The target is a YcxB-like protein domain-containing protein from Bacillaceae.

Target sequence: MSEIILLKATSSSKLKMAIENLSSEEWFRELYVDARYTHVFWHNNKIIKVLLVPANIELLKKDEKKAQEFIELVKDCSKK

Starting nanobody, numbered sequentially along its chain: QVQLQESGGGLVQAGGSLRLSCAASGYTVSSYTNGWYRQAPGKEREFVAAIFSNGFTSYADSVKGRFTISRDNAKNTVYLQMNSLKPEDTAVYYCAAFSISRSLSPPYWGQGTQVTVSS

In silico complex, binder last:
Amino acid sequence: MSEIILLKATSSSKLKMAIENLSSEEWFRELYVDARYTHVFWHNNKIIKVLLVPANIELLKKDEKKAQEFIELVKDCSKK
Amino acid sequence: QVQLQESGGGLVQAGGSLRLSCAASGYTVSSYTNGWYRQAPGKEREFVAAIFSNGFTSYADSVKGRFTISRDNAKNTVYLQMNSLKPEDTAVYYCAAFSISRSLSPPYWGQGTQVTVSS
Repeated sequence: MSEIILLKATSSSKLKMAIENLSSEEWFRELYVDARYTHVFWHNNKIIKVLLVPANIELLKKDEKKAQEFIELVKDCSKK
Repeated sequence: QVQLQESGGGLVQAGGSLRLSCAASGYTVSSYTNGWYRQAPGKEREFVAAIFSNGFTSYADSVKGRFTISRDNAKNTVYLQMNSLKPEDTAVYYCAAFSISRSLSPPYWGQGTQVTVSS
């Protein structure tokens, strides 16, 4: 397995854990199951970079303003 | 290889019940989010229900109280129990697996099973 493939596999595991962590939040569940947006969580680098930092996950769960900013970022990234 | 095979669709009278099954292979259903979508002729595919790895569920408003999503981890299968069916529930129902890896484009869709509710 090349280093690039291994790094992607490692990111996929962390990404899965982040999504699982955020799925305790109702706003996240509603966003994630919307077919317009699901793909960005796994393919959009801006979104993925946010999710791969554990401190960001905790901030999104605690801070309503940050959660709303993230929702808008997901929606903006899905338009492309 | 991820595969999703829906079954249990058919023709049923209004007020009746059906249970849809989605047999999954290539991944463990309890480790990911699984769901059901539906598409009526001439309409866009719409969300019906989802069950998350942590056990939380989500339902479309139009089906709350009538439909129940569940899973059987031993059979690696996801279910949709549909009660009090209405003609407007008529659609092709798709099982969906939400994002197993970055190398594949989510959601994964099954081939669909037709549900027809007669008045």

All structures and binding effects described here are computed, not measured.

The first trial makes the edit S99I in the binder's CDR3, where the serine rests against target W42 and hydrogen-bonds to it. The modelled interface improves greatly, and this variant becomes the current lead. I99 has no steady contact with the target, but its neighbour I100 now packs against target S12, K16 and W42. Binder S31, F98 and R102 lose contacts with target K16, V33 and L15, respectively. The benefit is probably indirect, with the loop rearranging to bury I100.

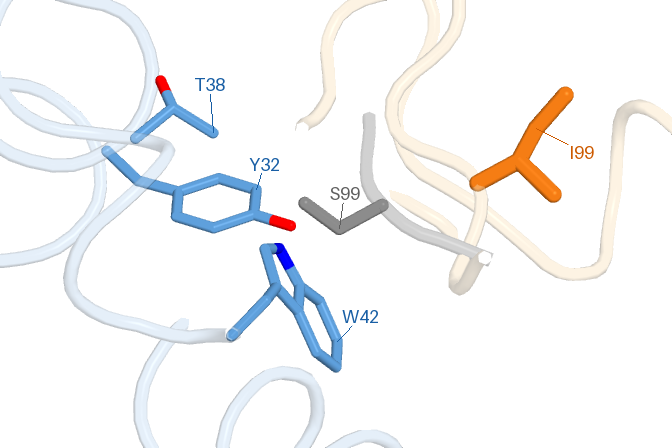
S99I with target Y32, T38 and W42, showing the old side chain in gray, the new one in orange and target residues in blue. The close-ups each come from a single predicted structure, whose polar contacts are dashed; a bond that most other predictions lack is treated as absent in the text.

F52D, in CDR2, replaces a ring that lies across target S23, R29, Y32 and V33. The edit is predicted to be severely damaging. No reliable pose emerges, but a small, charged aspartate is presumably a poor cover for this partly nonpolar patch.

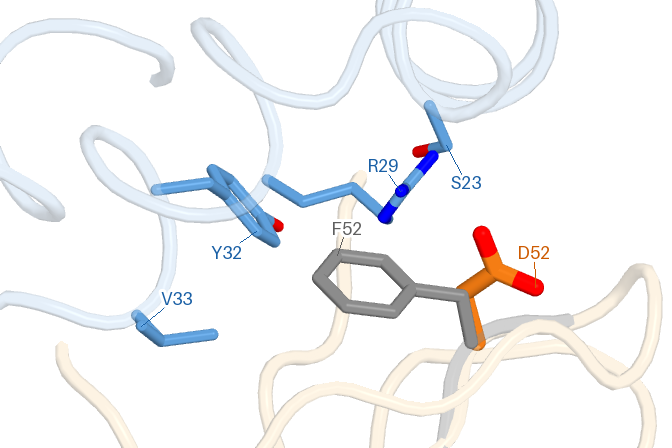
F52D laid onto the earlier design's pose, with target S23, R29, Y32 and V33.

L104G removes a CDR3 side chain that only grazes target H43. The change is predicted to be tolerated, without gain, so the current lead stays. G104 has no stable contact, which suggests that the leucine contributes little.

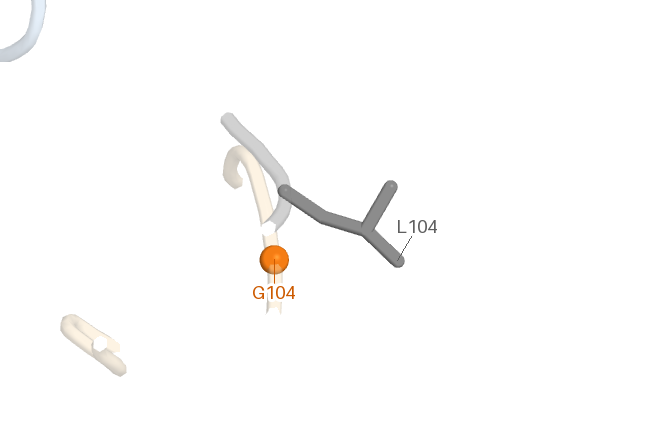
L104G, with the old binder laid onto the new pose and no target residue close enough to draw.

The next trial pairs F56L in CDR2 with F98Y in CDR3. F56 lies against target S24 and R29, and F98 against target Y32 and T38. The modelled interface deteriorates sharply. L56 keeps only R29, while Y98 adds packing and a backbone hydrogen bond with target V33. Binder T33 loses target Y32, and binder S53 loses its hydrogen bond to target E20. Accommodating the new hydroxyl may disturb nearby contacts, although neither edit is tested alone.

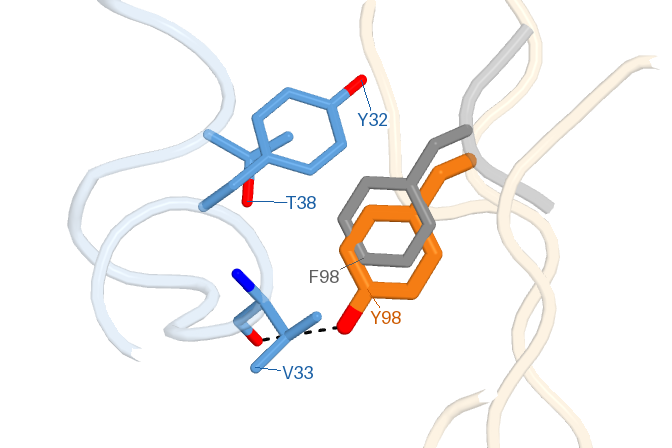
F98Y with target Y32, T38 and V33.

In CDR1, T33W puts the largest side chain in place of a threonine that sits against target Y32. This is predicted to be highly damaging. The variant cannot be placed with confidence, and a likely explanation is that the site has no room for an indole.

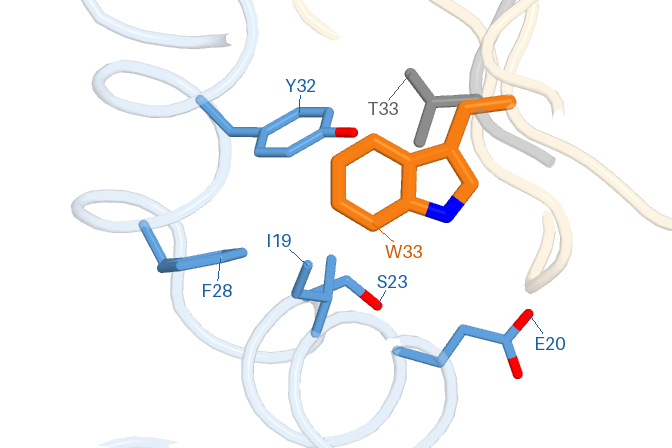
T33W with target I19, E20, S23, F28 and Y32.

S53A and F56I come together in CDR2, where the serine hydrogen-bonds to target E20 and the phenylalanine covers target S24 and R29. The modelled interface holds about level, and the current lead is kept. A53 packs against E20, I56 retains R29, and the backbone of binder S31 gains a hydrogen bond to target K16. Neither the hydroxyl nor the ring seems essential, though the new bond may offset their loss.

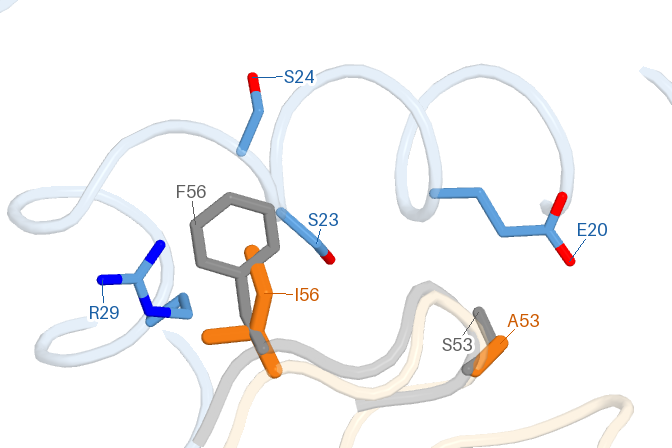
S53A and F56I with target E20, S23, S24 and R29.

L104A shortens the CDR3 leucine that brushes target H43. The edit is predicted to be tolerated but brings no advantage, and it is not carried forward. Alanine makes the same faint contact. Together with the glycine variant, this implies that side-chain size matters little here.

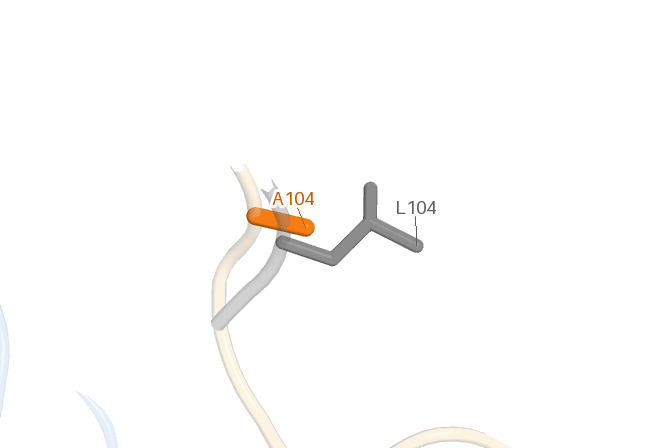
L104A, with no target residue close enough to draw.

S58H changes a CDR2 serine that scarcely reaches target R29. It is predicted to be advantageous and joins S99I in the current lead. H58 packs against target R29 and E30, and the backbone of binder T57 gains a hydrogen bond to R29. The imidazole probably spans a gap that serine cannot, while being polar enough to suit these charged neighbours.

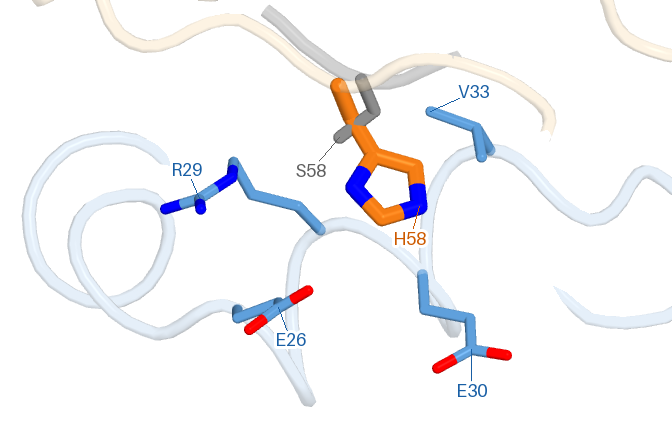
S58H with target E26, R29, E30 and V33.

F52Y adds a hydroxyl to the CDR2 ring that contacts target S23, R29, Y32 and V33. A large deterioration of the modelled interface follows. The pose shifts, Y52 hydrogen-bonds to target D34 instead of packing, and binder S53 and N54 lose their hydrogen bonds to target E20. As with aspartate, the inference is that this site accepts polar groups poorly.

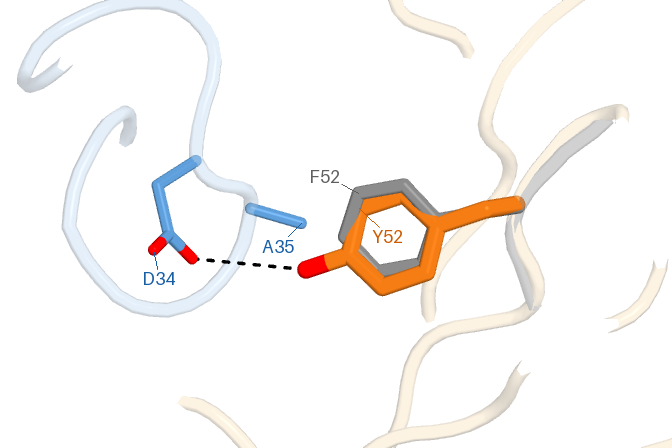
F52Y with target D34 and A35, the old binder laid onto the new pose.

Another trial combines A50M in CDR2 with P106Y in CDR3. The alanine lightly touches target V33, and the proline rests on target W42. The pair is predicted to be strongly damaging. M50 packs against target Y32 and V33, while Y106 keeps the W42 packing and hydrogen-bonds to target Y32 and W42. Despite these and other gains, binder T33 and F98 lose target Y32, and binder F52 loses V33. Methionine may crowd the established contacts, but its effect cannot be separated from the tyrosine's.

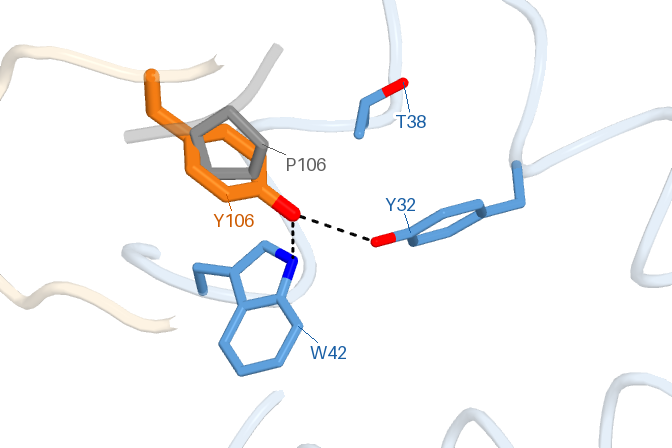
P106Y with target Y32, T38 and W42.

S105F and P106G alter adjacent CDR3 residues: the serine touches and hydrogen-bonds to target H43, and the proline lies against target W42. The modelled interface improves, and both edits enter the current lead. F105 settles against target K8, L15 and W42, while G106 only skims W42. Binder Y37 gains target A35, and binder A50 and F98 gain target V33. In exchange, binder N54 and T57 give up hydrogen bonds and F98 leaves target T38. Glycine's flexibility may let the ring reach a hydrophobic patch, but the credit belongs to the pair.

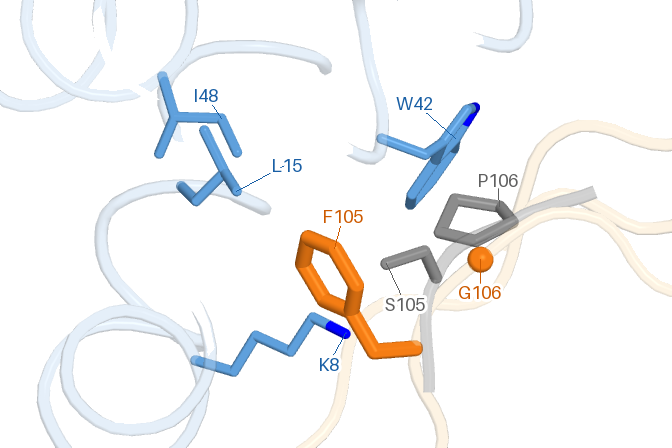
S105F and P106G with target K8, L15, W42 and I48, the old binder laid onto the new pose.

G106W and P107V replace that glycine, at the edge of target W42, and a proline seated against target T38 and W42. Here the modelled interface deteriorates greatly. Neither new residue holds a steady contact, and the pose shifts. Binder S31 and N54 gain hydrogen bonds, but binder Y37 loses target A35 and binder F98 loses target V33 and W42. Added bulk, loss of the proline or both may reshape CDR3.

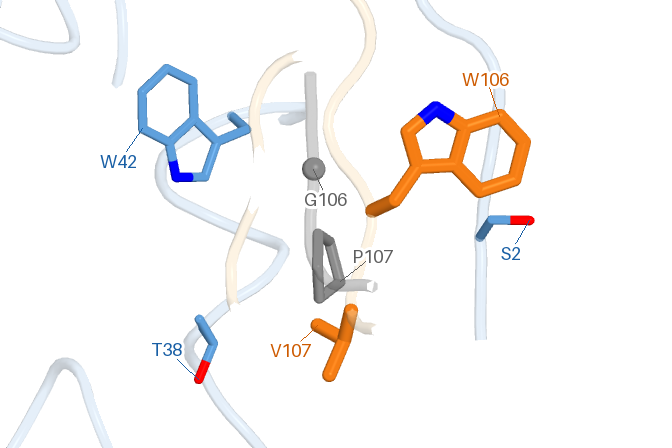
G106W and P107V with target S2, T38 and W42.

P107F changes only the proline that meets target T38 and W42. The edit is predicted to be damaging. F107 hardly reaches T38 and leaves W42. Some contacts form elsewhere, but binder T33 loses target Y32 and the backbone of binder R102 loses its hydrogen bond to target S12. Proline's compact, rigid ring probably both fits this spot and sets the loop's path.

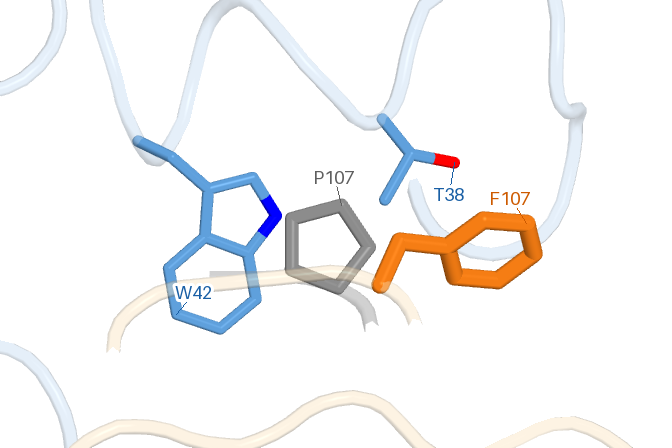
P107F with target T38 and W42.

F105L and G106R exchange the ring lying against target K8, L15 and W42 and the glycine that skims W42. With these edits the modelled interface deteriorates. L105 keeps only K8, and R106 makes little contact with W42. Binder A50 and F98 lose target V33, although binder N54 and T57 regain hydrogen bonds. Leucine may be too small to span the patch, and replacing glycine may also restrict the loop.

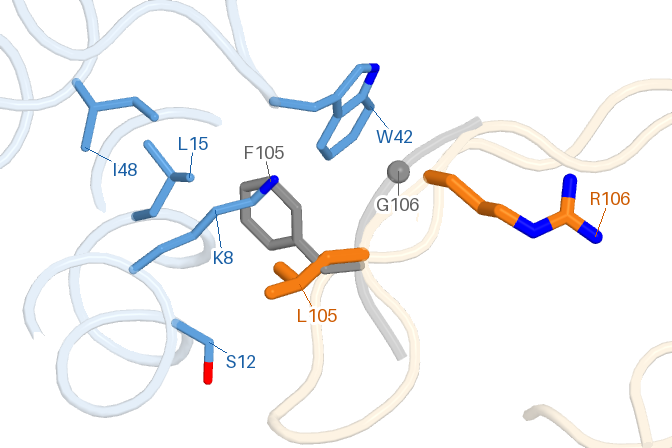
F105L and G106R with target K8, S12, L15, W42 and I48.

S31Q lengthens a CDR1 residue in marginal contact with target K16 and E20. It is predicted to be tolerated, with no real change, and the current lead stands. Glutamine touches the same residues just as lightly, perhaps because this position lies at the rim of the interface.

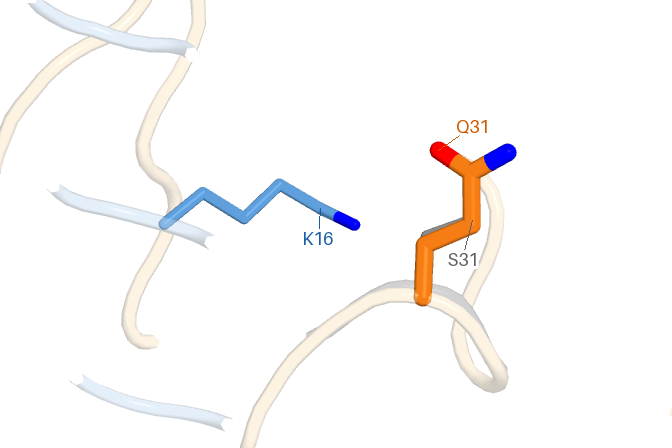
S31Q with target K16.

S53E and F56L modify CDR2, where the serine now only brushes target E20 and the phenylalanine lies against target S24 and R29. The combination is predicted to be very damaging. There is no dependable pose, so contacts cannot explain the result. Repulsion between E53 and target E20 is plausible, but F56L appears in both damaging pairs involving that position and may contribute.

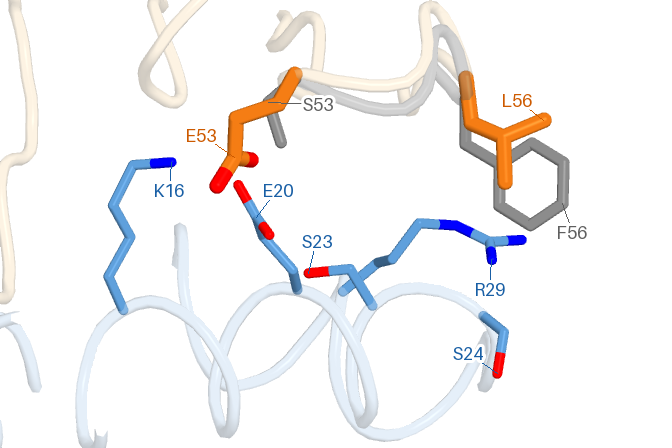
S53E and F56L laid onto the earlier design's pose, with target K16, E20, S23, S24 and R29.

The best design of the series carries S58H, S99I, S105F and P106G. Its interface is modelled with confidence and is predicted to be far better than that of the starting nanobody.

Final sequence: QVQLQESGGGLVQAGGSLRLSCAASGYTVSSYTNGWYRQAPGKEREFVAAIFSNGFTHYADSVKGRFTISRDNAKNTVYLQMNSLKPEDTAVYYCAAFIISRSLFGPYWGQGTQVTVSS

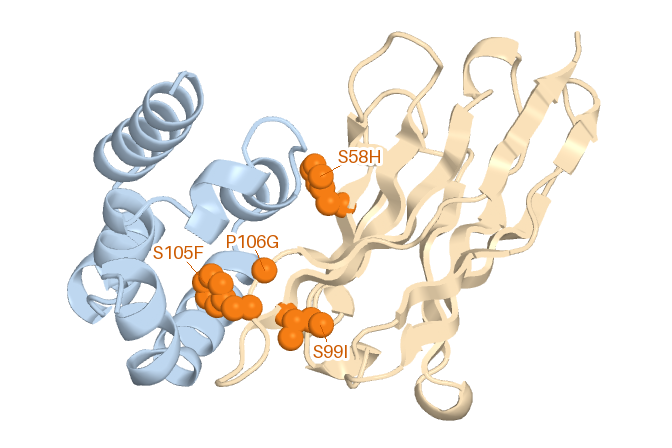
The whole final complex, with the target in pale blue, the binder in pale orange and side chains that differ from the start as orange spheres.

The predictions favor a binder that covers two largely nonpolar areas of this target. Around target Y32 and V33, the binder uses aromatic Y37, F47, F52 and F98 alongside small T33 and A50. Around target W42 and L15, it uses hydrophobic I100 and aromatic F105, with P107 against target T38 and W42. Isoleucine at binder position 99 appears to support this arrangement indirectly, and F105 is favored in combination with glycine at 106. Near the target's charged R29 and E30, binder position 58 prefers histidine to serine.

The predictions leave some freedom at binder positions 31 and 104 and accept A53 together with I56. They argue against polar groups at 52, great bulk at 33 and replacing the proline at 107. On the weaker evidence of paired edits, they also discourage large side chains at 50 and 106, tyrosine at 98, leucine at 56 or 105, and an acidic residue facing target E20. Overall, they favor preserving close nonpolar packing over adding hydrogen bonds at its expense.